Side-chain swaps in a nanobody against phosphatidylglycerol/phosphatidylinositol transfer protein

The target was phosphatidylglycerol/phosphatidylinositol transfer protein from Agaricales.

Target sequence: MKFTALFSLLSVAATVTAQNIALSFPTANATVTAGQNTTVQVSFPNSLTSVQHVSLVISLASCGQANECPSSAYETLGTPMYVGGFDPQYHESALPPYQNFSVQIPEGTAEGTNLLTVAHFMLLGASFVPILDFSNATVYATSA

Starting nanobody, numbered sequentially rather than by an antibody scheme: EVQLVESGGGLVQAGGSLRLSCVASGITGGLLAMAWYRQPPGNERDWVATIFLDVTNYADSVKGRFTVSRDNAKNTLYLQMNSLEPEDTATYYCWDLVRKIWGQGTLVTVSS

The two are predicted to dock like this:
């Protein structure tokens, strides 16, 4: 008589792919004000593989009144607040390199929960492997 | 279900041109980030070109000869290939960097 042991430890291994950016600011549920600037801090840890930073997009999308944020934010980035380069620098010797962006929250931003998404396009290594990476945070938008 | 379908491949003489298309169906958003890869006979897939928003990048072997573009109204990715060489013979695949799906491929054969 043989009992089959179920092995289910390797679930969600696809979510372990390297995430090369981290969104340090804003933190989850930080308050932002429509029409005003806020700081977005994007970190990029050092790695053994060379990286060409090609472009970065910072965007904002409404989660609606039921706080149901887009489940595939990557398909609906919302309103871009920054489109440009990414040049992270060391500032504190104990922390990874980062860049701060001062972005204006659009004046028409819906009050309540919004999803702030950073999309980072880069080329990895001598083979120039194209990678698109995402990091996001929910923020609470208020009127000015 | 999201699907990518390439077309426009075929037989062409060296120095000729082809335009490949990749049509996306079943998507609810646009084509944010797309790439072309190619697989020469008996070899691994090699990166050819990428488009992210309006930023394009190319492998050194195709710079100046190939142009990637996109028509979001038609959910279509293009690869214009000029000055084709026999070394460009391959099956060409489109790749959605966001959704992580491949097309089925279209064969390009460049004869000397």
């Amino acid at each position: 008589m043989k009992f089959t042991a179920l092995f289910s430890l390797l679930s969600v291994a696809a979510t372990v792919t390297a995430q090369n950016i981290a969104l340090s600011f804003p933190t989850a549920n930080a308050t932002v004000t429509a029409g005003q600037n806020t700081t977005v801090q994007v970190s990029f840890p050092n790695s053994l593989t060379s990286v060409q930073h090609v472009s970065l997009v910072i965007s904002l999308a409404s989660c609606g009144q039921a706080n149901e944020c887009p489940s595939s934010a990557y398909e609906t980035l919302g309103t871009p607040m920054y489109v440009g380069g990414f040049d992270p620098q060391y500032h504190e010797s104990a922390l990874p390199p980062y860049q701060n962006f001062s972005v204006q929250i659009p004046e028409g931003t819906a009050e309540g929960t919004n999803l702030l998404t950073v999309a980072h396009f880069m080329l990895l290594g001598a083979s120039f492997v194209p990678i698109l990476d995402f990091s996001n945070a929910t923020v609470y938008a208020t009127s000015a | 279900e999201v699907q990518l379908v390439e077309s426009g491949g075929g037989l062409v003489q060296a120095g000729g041109s082809l335009r490949l298309s990749c049509v996306a169906s079943g998507i609810t958003g646009g084509l944010l980030a797309m790439a072309w890869y190619r697989q020469p006979p008996g070899n691994e897939r090699d990166w050819v070109a990428t488009i992210f928003l309006d930023v394009t990048n190319y492998a050194d072997s195709v710079k100046g000869r190939f142009t990637v573009s996109r028509d979001n109204a038609k959910n279509t990715l293009y690869l214009q290939m000029n000055s084709l060489e026999p070394e460009d013979t391959a099956t060409y695949y489109c790749w959605d960097l966001v959704r992580k799906i491949w097309g089925q491929g279209t064969l390009v054969t460049v004869s000397s």

All structures and binding outcomes here were predicted by computer, and none was measured.

The first mutant had two swaps, G to V at position 30 in CDR1 and T to Q at position 50 in CDR2. Relative to the starting baseline, predicted binding deteriorated. Neither sequence could be placed reliably on the target, so contacts offered no explanation.

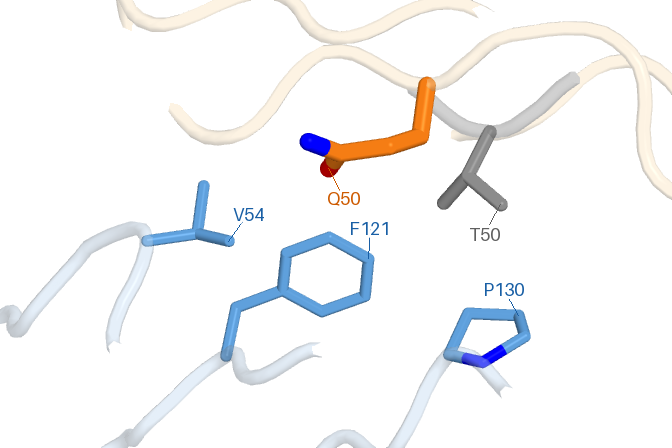
T to Q at position 50, with the old side chain gray, the new one orange, and target V54, F121 and P130 blue. Throughout, dashed lines are the polar contacts of just the one model drawn; a bond that most other predictions lack is treated as absent in the text.

Next came T to P at position 28 in CDR1 with V to W at position 98 in CDR3. The computed verdict was an impaired binder. Proline restricts the backbone and tryptophan adds bulk, but with the binding mode still unresolved, neither could be singled out.

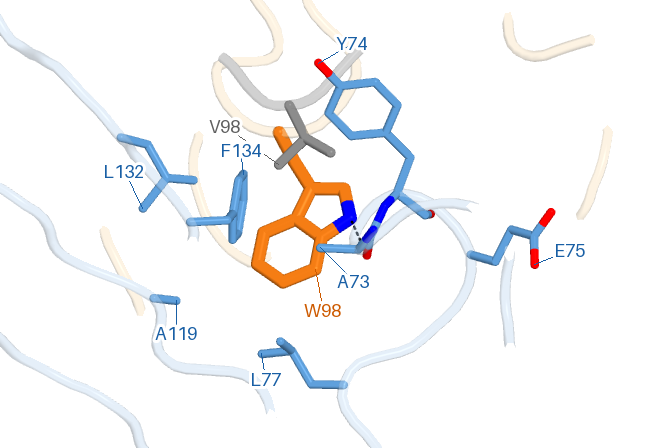
V to W at position 98, shown with target residues including Y74, L132 and F134.

Pairing T to H at position 28 with L to P at position 97 in CDR3 was predicted to harm binding. Again there was no dependable complex to interpret, and the starting sequence remained the baseline.

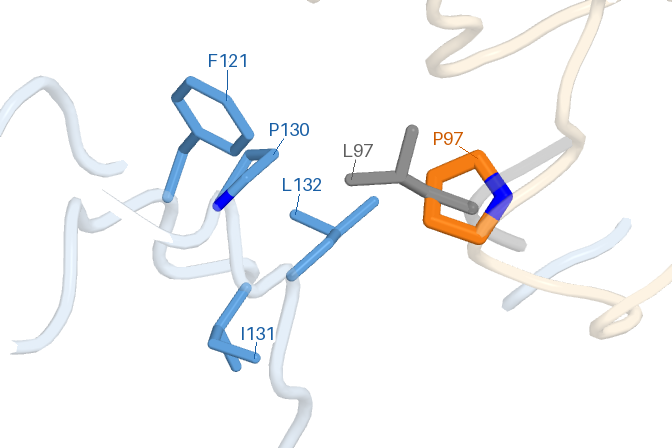
L to P at position 97, with target F121, P130, I131 and L132.

Between the baseline and a mutant with N to I at position 57 in CDR2, the better predicted binder was the mutant. A credible complex now emerged, with the new isoleucine against target F121 and L123. Replacing a polar amide with hydrocarbon plausibly suited these greasy strand residues, though that did not mean the position had to be hydrophobic. The swap was kept.

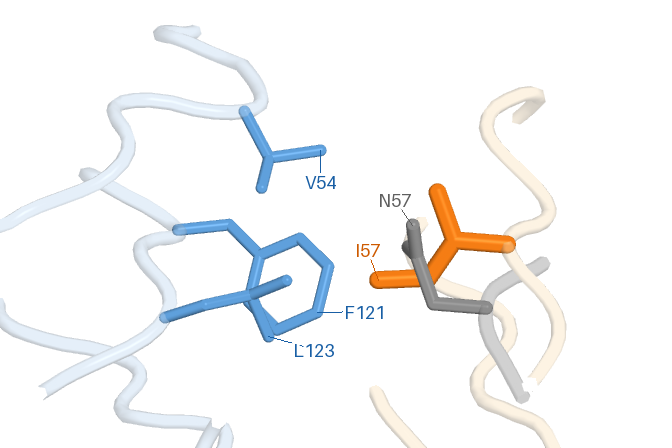
N to I at position 57, with target V54, F121 and L123.

With L to I at position 32 in CDR1 and L to V at position 97, the nanobody was expected to be a far looser partner. In the baseline, its L32 lay against target L77 and F134, and its L97 against target F121, P130 and L132. The mutant lost its defined placement. Both replacements branch closer to the backbone and may have reached those surfaces poorly, but their effects were not separated.

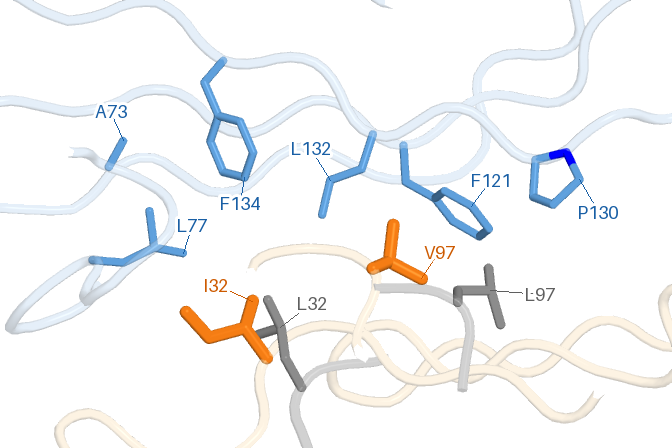
L to I at position 32 and L to V at position 97, with target L77, F121, P130, L132 and F134.

After A to L at position 33 in CDR1, predicted binding deteriorated sharply. The alanine had only grazed target L132, and leucine left the complex uncertain. A light contact need not mean spare room, and the larger side chain probably crowded the interface.

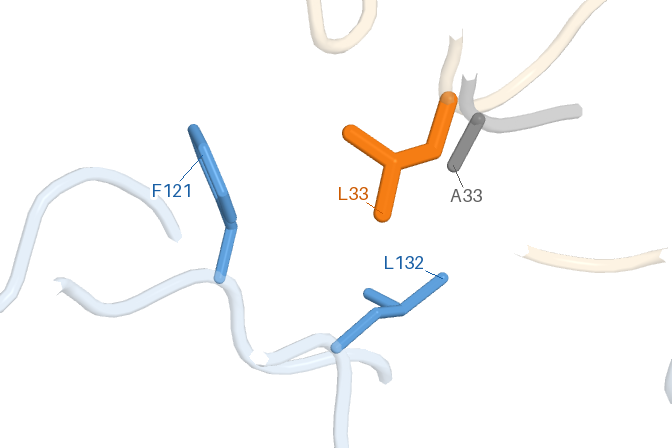
A to L at position 33, with target F121 and L132.

For F to L at position 52 in CDR2, the computed verdict was a severely impaired binder. The phenylalanine had spanned target S55, V57, F121 and L132, whereas the mutant had no trustworthy placement. Leucine is also hydrophobic, so the ring's breadth and flat shape seemed to matter.

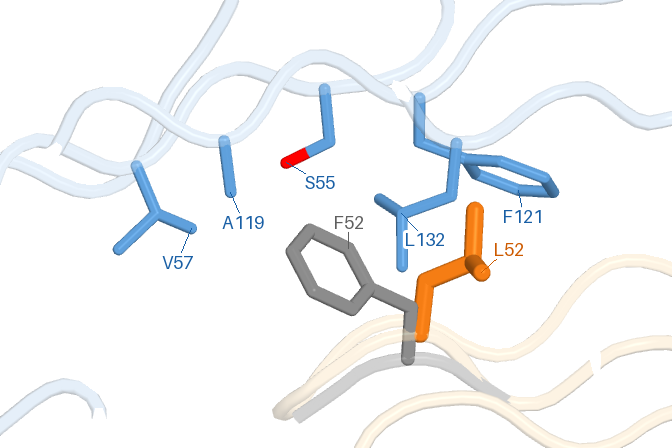
F to L at position 52, overlaid on the baseline's pose, with target S55, V57, A119, F121 and L132.

Combining T to P at position 28 with L to N at position 53 in CDR2 was predicted to be very harmful. Binder T28 had brushed target E75 and binder L53 had rested on target V57, but afterwards the binding mode was unclear. A polar amide may have been a poor neighbour for valine. The proline, present in an earlier losing pair too, was also a suspect.

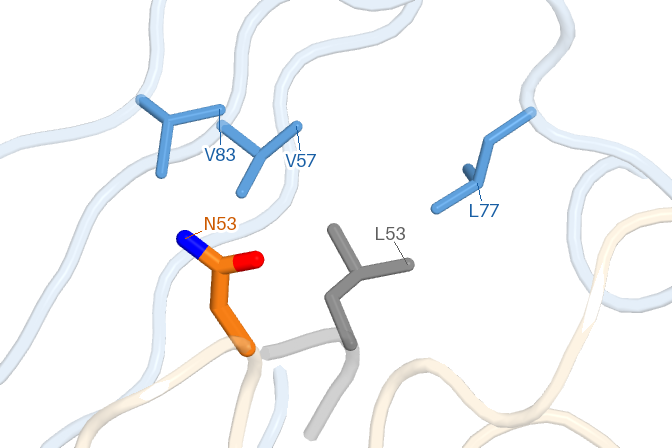
L to N at position 53, with target V57, L77 and V83.

Between the baseline and a mutant with L to S at position 32, the prediction favored the baseline. Leucine had covered target L77 and F134, and the serine version could not be positioned with confidence. A small hydroxyl side chain presumably left that nonpolar patch uncovered.

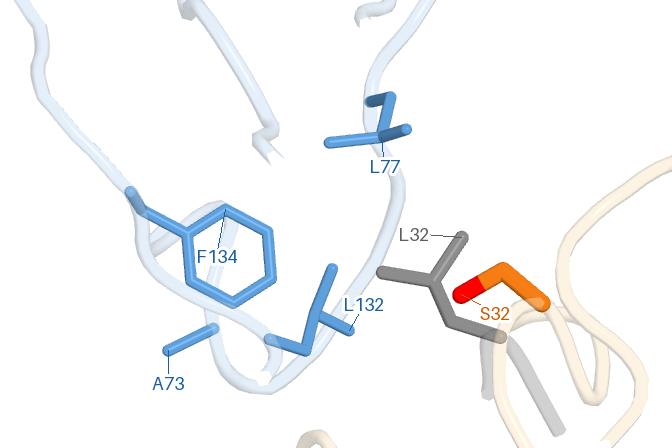
L to S at position 32, with target A73, L77, L132 and F134.

With L to F at position 97, the nanobody was modelled as a much looser partner. Leucine's fit against target F121, P130 and L132 gave way to an unresolved complex. The rigid ring may have been too bulky, suggesting that this site depended on shape as well as greasiness.

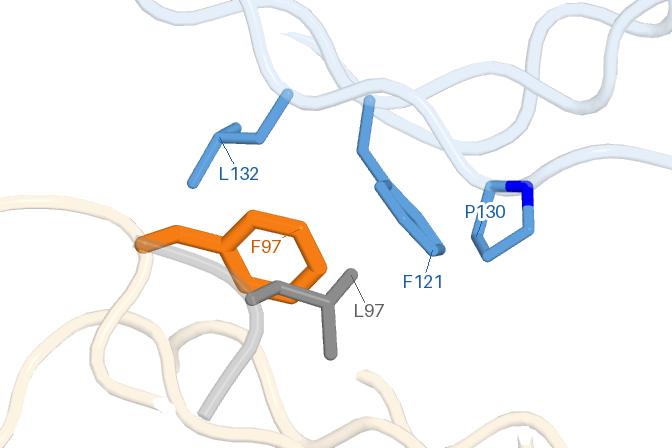
L to F at position 97, with target F121, P130 and L132.

The next mutant carried T to P at position 50 and I to E at position 57. Predicted binding improved greatly. Threonine had touched target F121, while proline reached both F121 and P130. Glutamate kept isoleucine's contact with target L123 but gave up F121. Elsewhere, the binder's framework W47 gained a hydrogen bond to the backbone of target S127, binder V55 met target F121, and binder R99 met target E75, while binder V98 left target F134.

Removing a hydroxyl beside nonpolar target rings may have helped, and glutamate can lay its methylenes against leucine while pointing its charge toward water. Neither swap was tested alone, and both entered the baseline.

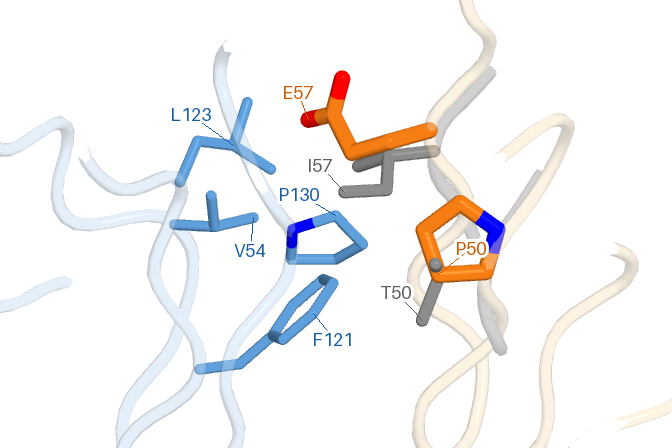
T to P at position 50 and I to E at position 57, with target V54, F121, L123 and P130.

A to L at position 33 was then tried on this new baseline. The computed verdict was a badly impaired binder. As before, alanine had just reached target L132 and leucine yielded no reliable complex, strengthening the inference that space here was tight.

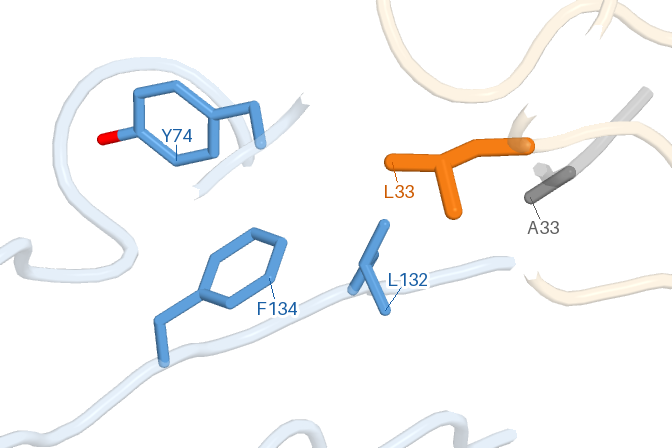
A to L at position 33, with target Y74, L132 and F134.

Swapping V to F at position 55 in CDR2 was predicted to be beneficial. Valine had contacted only target F121, whereas phenylalanine also extended to target S55 and V83. Binder F52 lost its contact with target S55, and binder L32 picked up target E75. The larger ring apparently covered more of the target's strand surface, and it was carried forward.

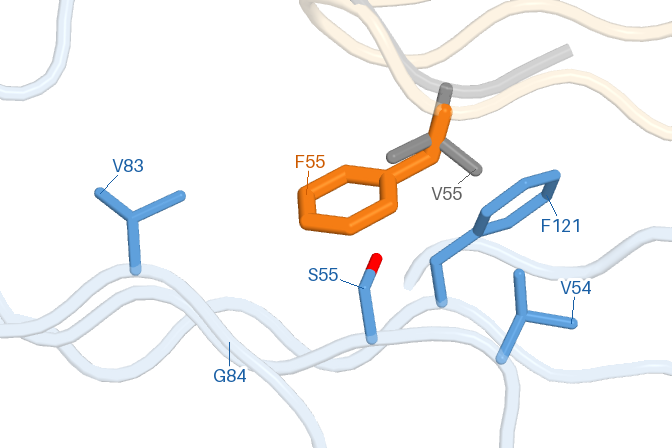
V to F at position 55, with target V54, S55, V83, G84 and F121.

Between that baseline and a mutant with G to P at position 29 in CDR1 plus F to V at position 52, the better predicted binder was the baseline by far. The glycine had skimmed target E75 and T76, and the phenylalanine had pressed on target V57, F121 and L132. The mutant's placement was uncertain. Losing the ring was a likely cause, although proline could also have distorted CDR1.

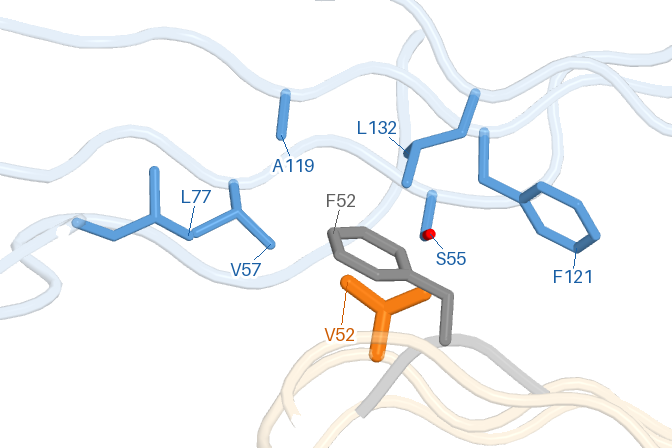
F to V at position 52, with target residues including V57, A119, F121 and L132.

With G to L at position 29 and P to A at position 50, the nanobody was expected to be a tighter partner. Leucine settled against target E75, which glycine had hardly reached, and alanine preserved proline's contacts with target F121 and P130. In CDR3, L97 gained contacts with target P130 and I131, and V98 traded target E75 for F134. The proline ring thus seemed dispensable, though the gain could not be assigned to either swap. Both joined the baseline.

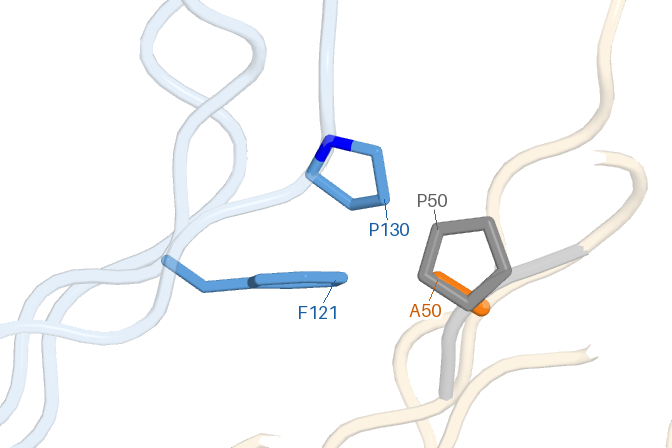
P to A at position 50, with the earlier binder overlaid on the new pose beside target F121 and P130.

When F to V at position 52 was made alone, predicted binding deteriorated steeply. Phenylalanine had bridged target V57, A119, F121 and L132, while valine reached only F121. Binder L53 picked up target V57, but binder L32 lost target F134, and binder W47 lost its hydrogen bonds to the backbone of target S127 and F128. The ring therefore appeared to help seat the wider interface.

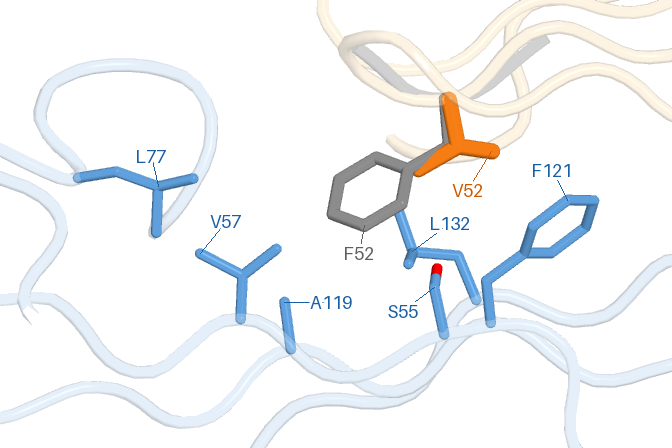
F to V at position 52, with target S55, V57, L77, A119, F121 and L132.

The best design overall carried G to L at position 29, T to A at position 50, V to F at position 55 and N to E at position 57. It had a confidently modelled interface and was predicted to bind far better than the start.

Final sequence: EVQLVESGGGLVQAGGSLRLSCVASGITLGLLAMAWYRQPPGNERDWVAAIFLDFTEYADSVKGRFTVSRDNAKNTLYLQMNSLEPEDTATYYCWDLVRKIWGQGTLVTVSS

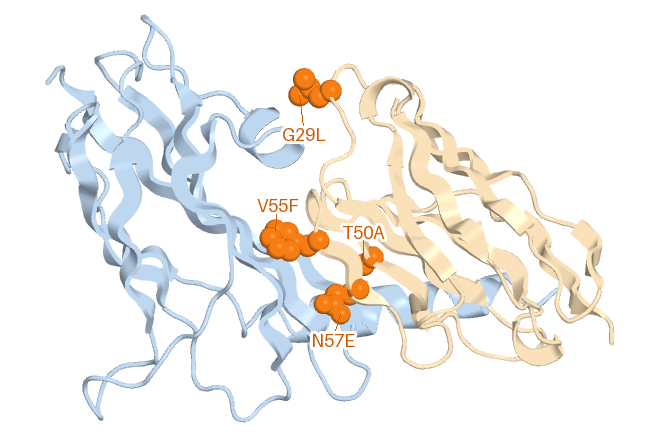
The whole final complex, with the target pale blue, the binder pale orange and the side chains that differ from the start as orange spheres.

Overall, the predictions favored a binder that covered the target's hydrophobic strand surface around F121, P130, L132 and F134 with closely fitting side chains. In CDR2, that meant aromatic rings at positions 52 and 55, with the strongest evidence for F52, and a compact nonpolar residue at 50. Leucines at binder positions 32 and 97 and valine at 98 extended the coverage, alanine suited 33, and framework W47 hydrogen-bonded to the target's S127 and F128 loop backbone. Binder L29 beside target E75, and binder E57 along target V54 and L123, belonged to the favored design, though each arrived with another swap.

The predictions argued against shrinking binder F52 to leucine or valine, enlarging A33 to leucine, replacing L32 with serine, or putting phenylalanine at 97. Prolines at 28, 29 and 97 appeared only in losing pairs, a weaker reason to avoid them. Hydrophobic side chains were favored where their size and shape matched the site.